# Reshaping a nanobody against a ribosomal protein

The starting design is a 113-residue nanobody that sits against the helices and loops of an HS6-type ribosomal protein (S12/L30/L7a) from Oscillospiraceae. All structures here are computed, so every effect on binding is a prediction rather than a measurement.

Target sequence: MSSNGKSGILSMSRKAGKIVMGMDMVKDACSLGNAKAVFTAADISEKSLKEVRYTCARYEVKLYALGMTMDEVALGLGKRVGVVAMTDAGFAKSCAKGLEEIVIDRNEFGI

Starting design: EVQLVESGGGVVQPGGSLRLSCVASRINYRLKTVAWYRQTPGNQRDWLATILSSGKAVYADSVKGRFTVSRDNAKNTVYLQMNSLRPEDTALYYCRDYNTGYWGQGTLVTVSS

Structure prediction before any mutation:
Amino acid sequence: MSSNGKSGILSMSRKAGKIVMGMDMVKDACSLGNAKAVFTAADISEKSLKEVRYTCARYEVKLYALGMTMDEVALGLGKRVGVVAMTDAGFAKSCAKGLEEIVIDRNEFGI
Amino acid sequence: EVQLVESGGGVVQPGGSLRLSCVASRINYRLKTVAWYRQTPGNQRDWLATILSSGKAVYADSVKGRFTVSRDNAKNTVYLQMNSLRPEDTALYYCRDYNTGYWGQGTLVTVSS
């Protein structure tokens, strides 16, 4: 499992309709209170990392590092994205298990 | 507040090597997931490599095979070993812990004859 990362849970969550993919959908899910946790790819761009950190800080959603590249994420999801959000608490907890939380200081953003 | 501090940059001939170091500005801050970036004037910072707390490393295709990221958790330090350097590797190099929101000043690498 550790060598494969989270590909299995990502695939299962997509099949179940419990994941949103890409920055715009993740921001929407966070603002609406539907995002239970957010996850980043290891090769996320600087701009996207700043944007998702702000979003998670503003809407108080936990953010985790997947330890997978966007290409590895695509193997599980069929789409190459730098961020995803689980919209189900059970899938969010399962996916977050064993991952490094990206802890955000809200003062960084003035909020 | 915690910033990461880059060092080890300098001037090197093509084909040469340099080893960059990344440490935290506060002694009690434990580095977690750390990524290396580089920037040329007028461009965005390009991602190069990421190393997780576990030691798992991933690389951009442009540096795969030439650059190696590593960590020494006892010294709370992350390294970027750069081999077979080319003129296009000339840039300001930054490290970033994903838990910090601030960029350091970077360390300049110049590859020229």
């Amino acid at each position: 499992m550790s060598s494969n990362g989270k590909s299995g849970i990502l695939s299962m969550s997509r099949k179940a309709g419990k994941i949103v993919m890409g920055m715009d959908m993740v921001k929407d899910a966070c603002s609406l209170g539907n995002a239970k946790a957010v996850f980043t790819a290891a090769d996320i761009s600087e701009k996207s990392l700043k944007e998702v950190r702000y979003t998670c800080a503003r809407y108080e959603v936990k953010l985790y590092a997947l330890g997978m590249t966007m290409d590895e994420v695509a193997l599980g999801l069929g789409k190459r994205v730098g961020v995803v959000a689980m919209t189900d608490a059970g899938f969010a907890k399962s996916c977050a298990k064993g991952l490094e939380e990206i802890v955000i200081d809200r003062n960084e953003f003035g909020i | 507040e915690v910033q990461l501090v880059e060092s080890g940059g300098g001037v090197v001939q093509p084909g040469g090597s340099l080893r960059l170091s990344c440490v935290a500005s506060r002694i009690n801050y434990r580095l977690k997931t750390v990524a290396w970036y580089r920037q040329t004037p007028g461009n965005q910072r390009d991602w190069l490599a990421t190393i997780l707390s576990s030691g798992k490393a991933v690389y951009a295709d442009s540096v795969k095979g030439r650059f190696t990221v590593s960590r020494d958790n006892a010294k709370n330090t992350v390294y970027l070993q750069m081999n077979s350097l080319r003129p296009e590797d000339t840039a300001l190099y930054y490290c970033r812990d994903y838990n910090t929101g601030y960029w350091g000043q970077g360390t300049l690498v110049t590859v020229s004859s």

Numbering runs sequentially along each chain, not by an antibody scheme. The binder's CDR1 meets target E100, CDR2 reaches target A42, G67, T69 and E100, and CDR3 lies against target L49, R53 and I102. The framework contacts target D43 and E46.

## 1. T33A/Y98F/G101A

Problem: Does T33A/Y98F/G101A make the binder less effective?

Solution: No, it is predicted to bind better, and becomes the running best. Binder A33 keeps only the backbone hydrogen bond to target E100. Binder F98 gives up tyrosine's bond to target A42 but still rests on target L49 and I102, a greasy patch that plausibly suits phenylalanine. Binder A101 just grazes target R53. No single change can take the credit.

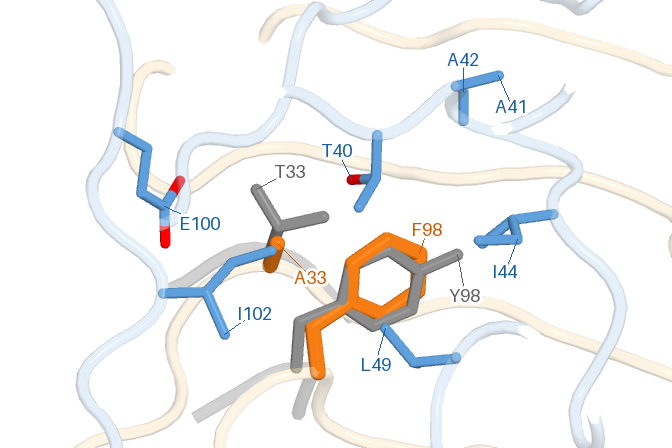
Y98F and T33A near target A42, L49, E100 and I102, with old side chains gray, new ones orange and target residues blue. Throughout, dashed lines are the polar contacts of just the one model drawn; only those that persist from model to model count as bonds in the text.

## 2. K56S

Problem: How would K56S change the interaction with the target?

Solution: It is predicted to weaken it, so lysine stays. Binder K56 hydrogen-bonds to the backbone of target G67, whereas serine, probably too short to reach, makes no lasting contact.

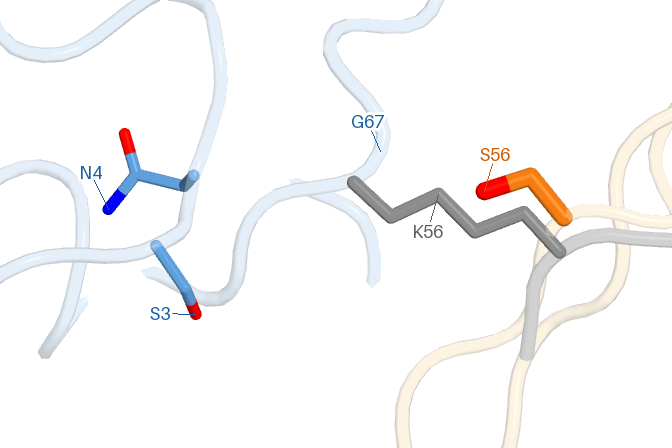
K56S near target N4 and G67.

## 3. V58F

Problem: What happens to binding when the binder carries V58F?

Solution: Predicted binding improves, and the change is kept. In the running best, binder V58 leans on target A42. Phenylalanine extends that contact to target G67 and T69, suggesting that a broad, flat ring covers these loops better.

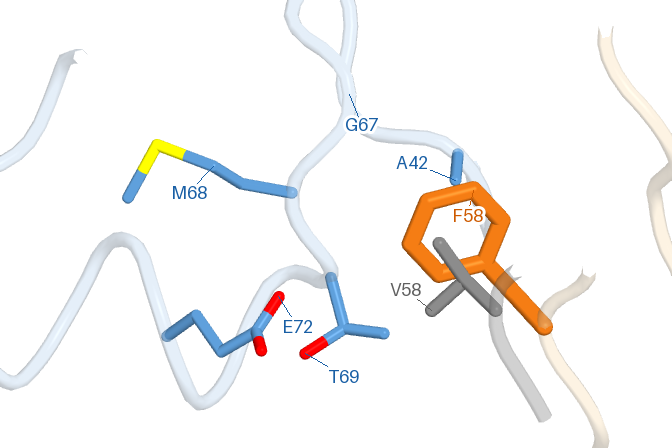
V58F near target A42, G67 and T69.

## 4. F58A

Problem: Does F58A render the binder less effective?

Solution: Yes, far less in the prediction, so F58 stays. Alanine hardly reaches target A42, G67 and T69. Contacts appear elsewhere, including a salt bridge from binder R45 to target E46, but apparently cannot replace the ring.

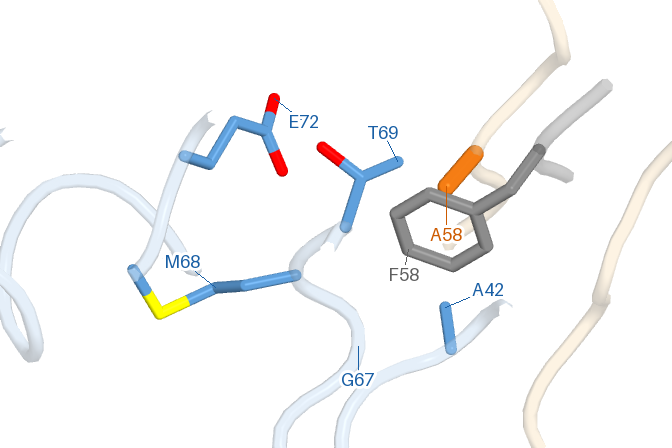
F58A near target A42, G67 and T69.

## 5. K32R/F58W

Problem: How would K32R/F58W affect the interaction?

Solution: The modelled interaction weakens, and neither change is kept. Binder R32 gains contact with target V103, and binder W58 covers the same residues as phenylalanine. Binder K56, however, loses its bond to target G67. The larger ring may disturb it, but the two changes are not tested separately.

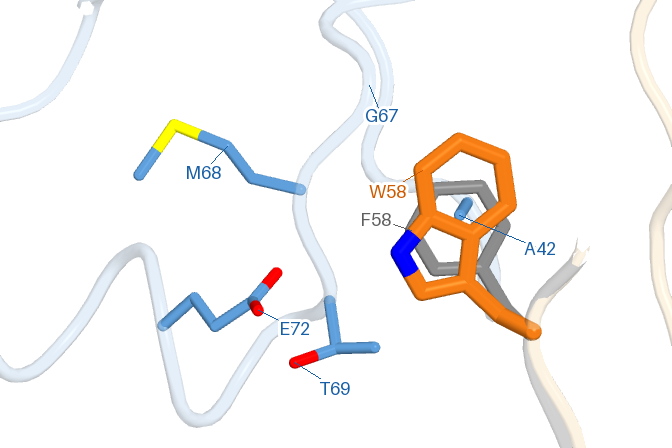
F58W near target A42, G67 and T69.

## 6. R96V

Problem: What happens to binding with R96V?

Solution: Binding is expected to improve, making this the running best. Binder R96 holds a positive charge near target R53, and valine, which only brushes target L49, probably relieves the repulsion. Binder R45 gains a salt bridge to target E46 and binder T100 a backbone bond to target R53, although binder K56 releases target G67.

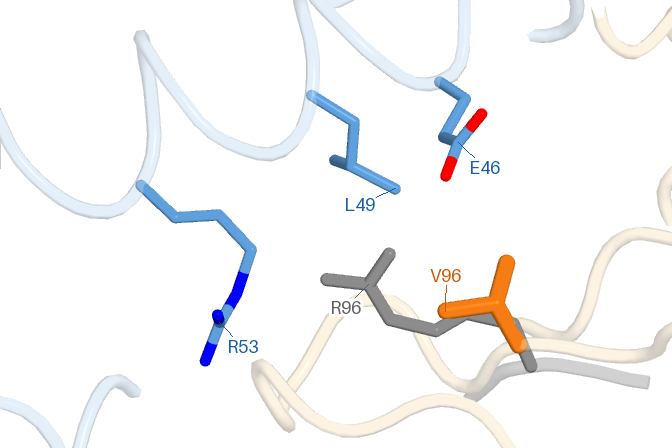
R96V near target E46, L49 and R53.

## 7. K32F/S53Q

Problem: Is the binder less effective with K32F/S53Q?

Solution: Yes, predicted binding falls sharply, and the mutant is dropped. It has no reliable placement on the target. Beforehand, binder K32 scarcely meets target E100, while binder S53 hydrogen-bonds to it. The longer glutamine may spoil that geometry, though either change could be responsible.

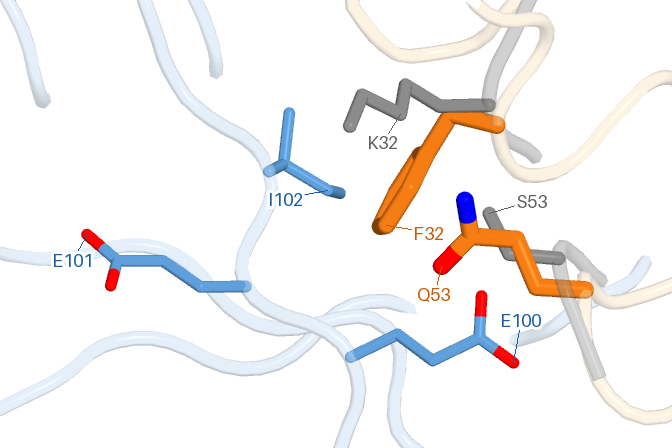
K32F and S53Q near target E100, E101 and I102.

## 8. N99W

Problem: How would N99W alter the interaction?

Solution: It is predicted to weaken it greatly, so asparagine stays. Binder N99 makes a backbone bond to target R53, nestles against target I102 and V103, and hydrogen-bonds to the latter's backbone. With tryptophan, no convincing complex emerges, perhaps because its bulk cannot fit this close polar contact.

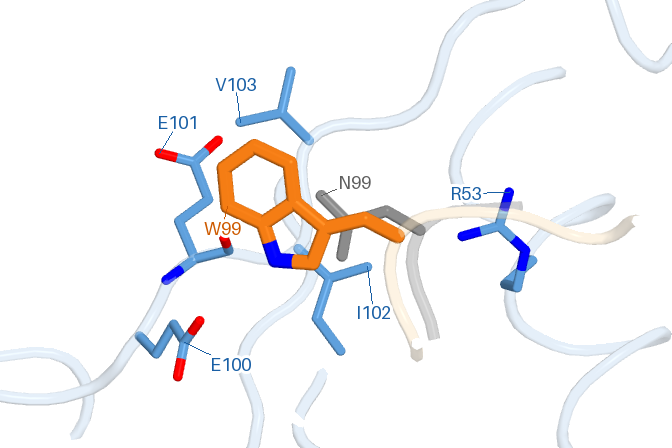
N99W near target R53, I102 and V103.

## 9. F98Y/Y102F

Problem: What happens when the binder carries F98Y/Y102F?

Solution: Computed binding deteriorates badly, and the running best stands. Binder Y98 regains its bond to the backbone of target A42 but loses packing against target I44, while binder T50 stops packing against target A42. Binder F102 still touches target E108 but loses the hydrogen bond to its backbone. The cost could come from adding one hydroxyl, removing the other, or both.

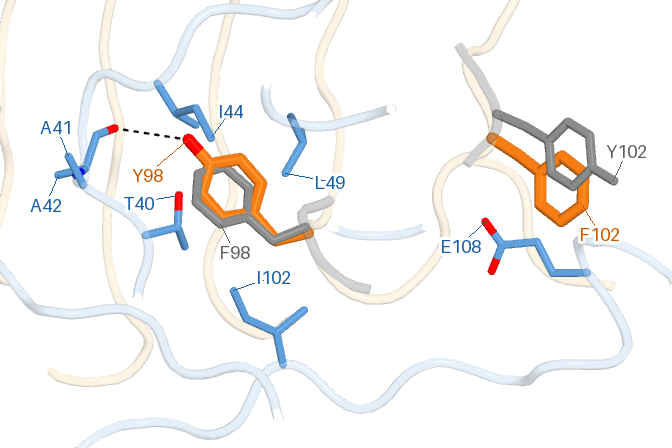
F98Y and Y102F near target A42, I44 and E108.

## 10. V96H/T100K

Problem: Does V96H/T100K leave the binder less effective?

Solution: No, it is predicted to be more effective, and both changes carry forward. Binder H96 hydrogen-bonds to target R53, which valine's side chain cannot do, and being mostly neutral it probably avoids arginine's repulsion. Binder K100 keeps the backbone bond to target R53 and adds a salt bridge to target E108. Binder K56 also regains its bond to target G67. Either change may drive the gain.

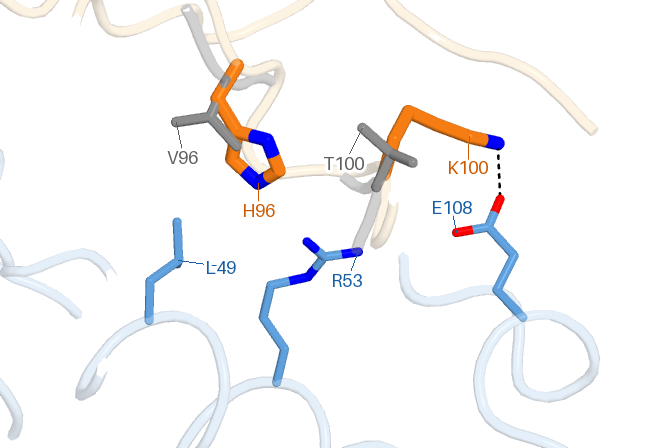
V96H and T100K near target L49, R53 and E108.

## 11. A33F/L52W

Problem: How would A33F/L52W change the interaction?

Solution: It would be much weaker, by prediction, so the mutant is set aside. Binder A33 makes a backbone bond to target E100, and binder L52 skims target A65, G67 and E100. Two large rings may crowd this area, but the mutant's placement is too uncertain to tell.

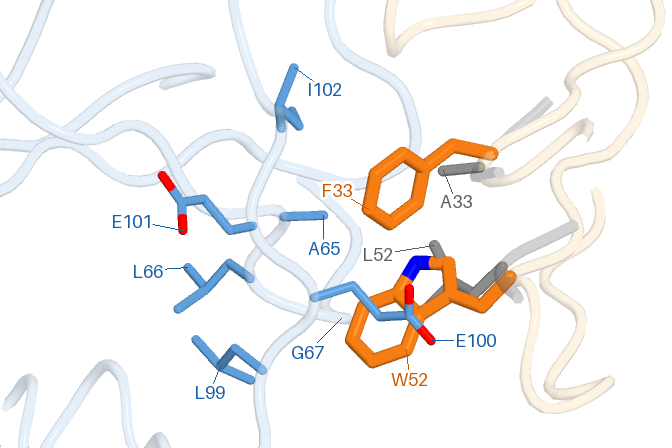
A33F and L52W near target A65, G67 and E100.

## 12. L52R

Problem: What does L52R do to binding?

Solution: Predicted binding drops steeply, and leucine stays. No dependable arrangement is found with arginine. The light contacts of binder L52 do not explain so large a loss, though a long, charged side chain may be hard to accommodate here.

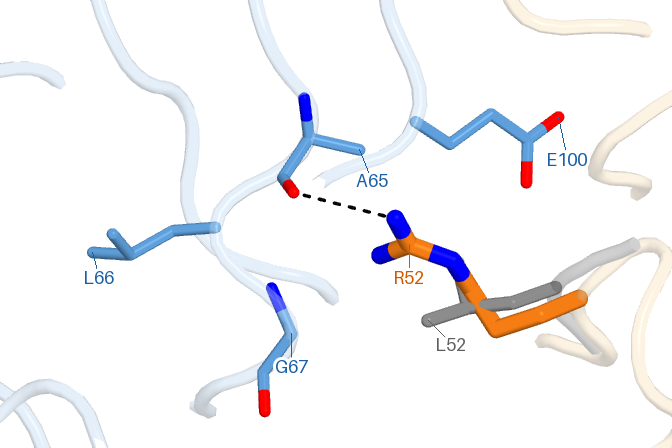
L52R near target A65, G67 and E100.

## 13. L52S/S53T/N99P

Problem: Does L52S/S53T/N99P make the binder less effective?

Solution: Yes, modelled binding is far poorer, and nothing is kept. The mutant cannot be positioned with confidence. Serine shrinks binder L52, threonine adds a branch where binder S53 meets target E100, and proline removes the backbone NH and side-chain amide of binder N99, the partner of target R53 and V103. Any of these could matter.

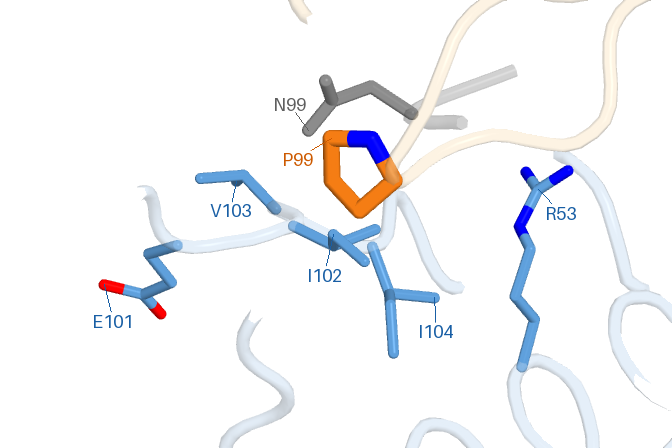
N99P, laid onto the earlier design's pose, near target R53, I102 and V103.

## 14. K56Y/F98K/Y102L

Problem: How would K56Y/F98K/Y102L affect the interaction?

Solution: It is expected to weaken it severely, so the running best holds. The replaced residues contact target G67, the I44, L49 and I102 patch, and E108, respectively, and no trustworthy complex is modelled without them. Putting lysine's charge into the greasy patch is a plausible, unproven cause.

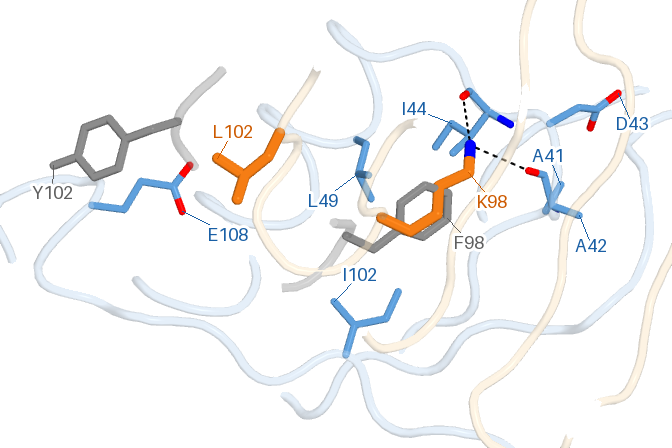
F98K and Y102L near target I44, L49, I102 and E108.

## 15. T50D/S53R/F98L

Problem: What happens to binding with T50D/S53R/F98L?

Solution: Predicted binding worsens greatly, and the changes are discarded. How the mutant sits is unresolved. Charges replace the small hydroxyl side chains that bond to target A42 and E100, while leucine offers the hydrophobic patch less surface than binder F98. Their effects cannot be separated.

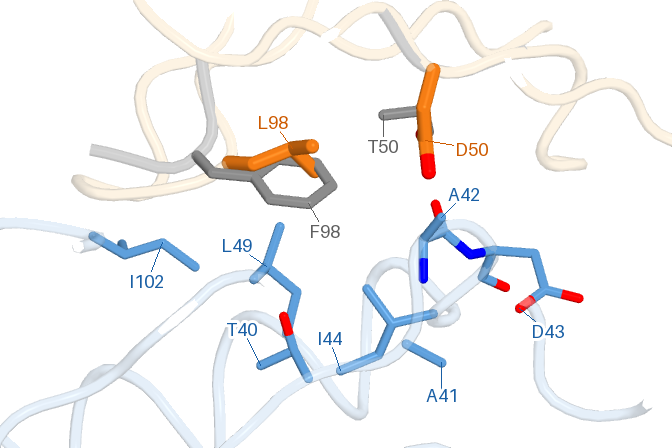
F98L and T50D, laid onto the earlier design's pose, near target A42, D43, I44 and L49.

## 16. L52Y

Problem: Does L52Y render the binder less effective?

Solution: Yes, it is predicted to bind less well, so leucine remains. Tyrosine presses against target A42, A65 and G67, and binder F58 gains target M68. But binder R45, K56 and K100 lose hydrogen bonds to target E46, G67 and R53, respectively. Closer local packing seems to unsettle the wider interface.

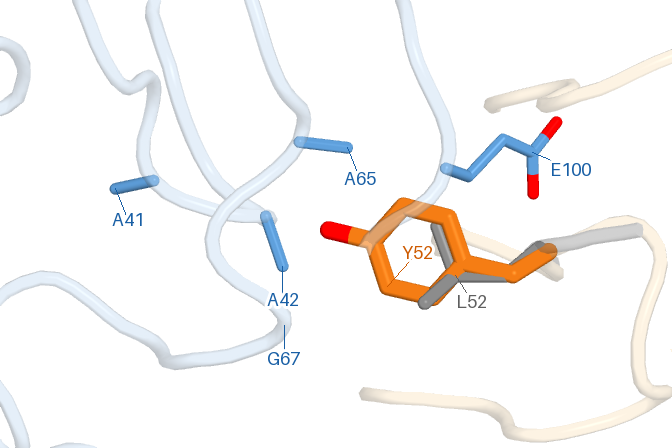
L52Y near target A42, A65 and G67.

## 17. T50R/L52T/N99S

Problem: How would T50R/L52T/N99S change the interaction?

Solution: The computed interaction is far weaker, and the mutant is not kept. It finds no clear seat on the target. Arginine may be too large where binder T50 meets target A42, threonine shortens binder L52, and serine may miss the bond from binder N99 to target V103.

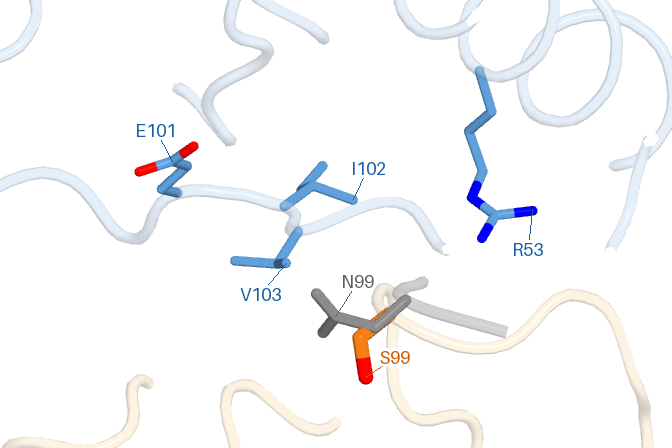
N99S near target R53, I102 and V103.

## What this target wants

The best design overall is mutant 10, carrying T33A/V58F/R96H/Y98F/T100K/G101A. It is predicted to bind far better than the start, with a confidently modelled interface.

Final design: EVQLVESGGGVVQPGGSLRLSCVASRINYRLKAVAWYRQTPGNQRDWLATILSSGKAFYADSVKGRFTVSRDNAKNTVYLQMNSLRPEDTALYYCHDFNKAYWGQGTLVTVSS

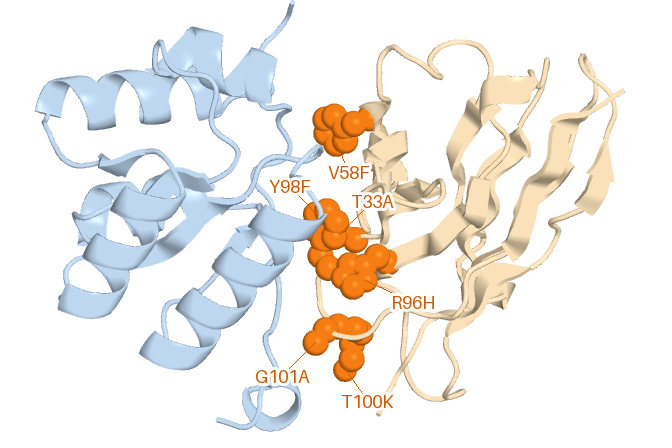
The final complex, with the target pale blue, the binder pale orange and side chains that differ from the start as orange spheres.

The predictions favor phenylalanine at binder position 58, covering target A42, G67 and T69, and a side chain without positive charge at binder 96, beside target R53. Single changes support both. Combined changes also point to binder F98 on target I44, L49 and I102, and to binder K100 opposite target E108.

They also favor keeping the polar links: binder K56 and N99 to the backbones of target G67 and V103 and, less directly tested, the small binder T50 and S53 to target A42 and E100. Framework contacts around target D43 and E46 complete the modelled interface, though no mutant changes those binder residues.

The predictions argue against shrinking binder 56 or 58, placing a bulky ring at binder 99, or replacing binder L52 with arginine or a large aromatic. A lightly touching residue is not necessarily room to grow.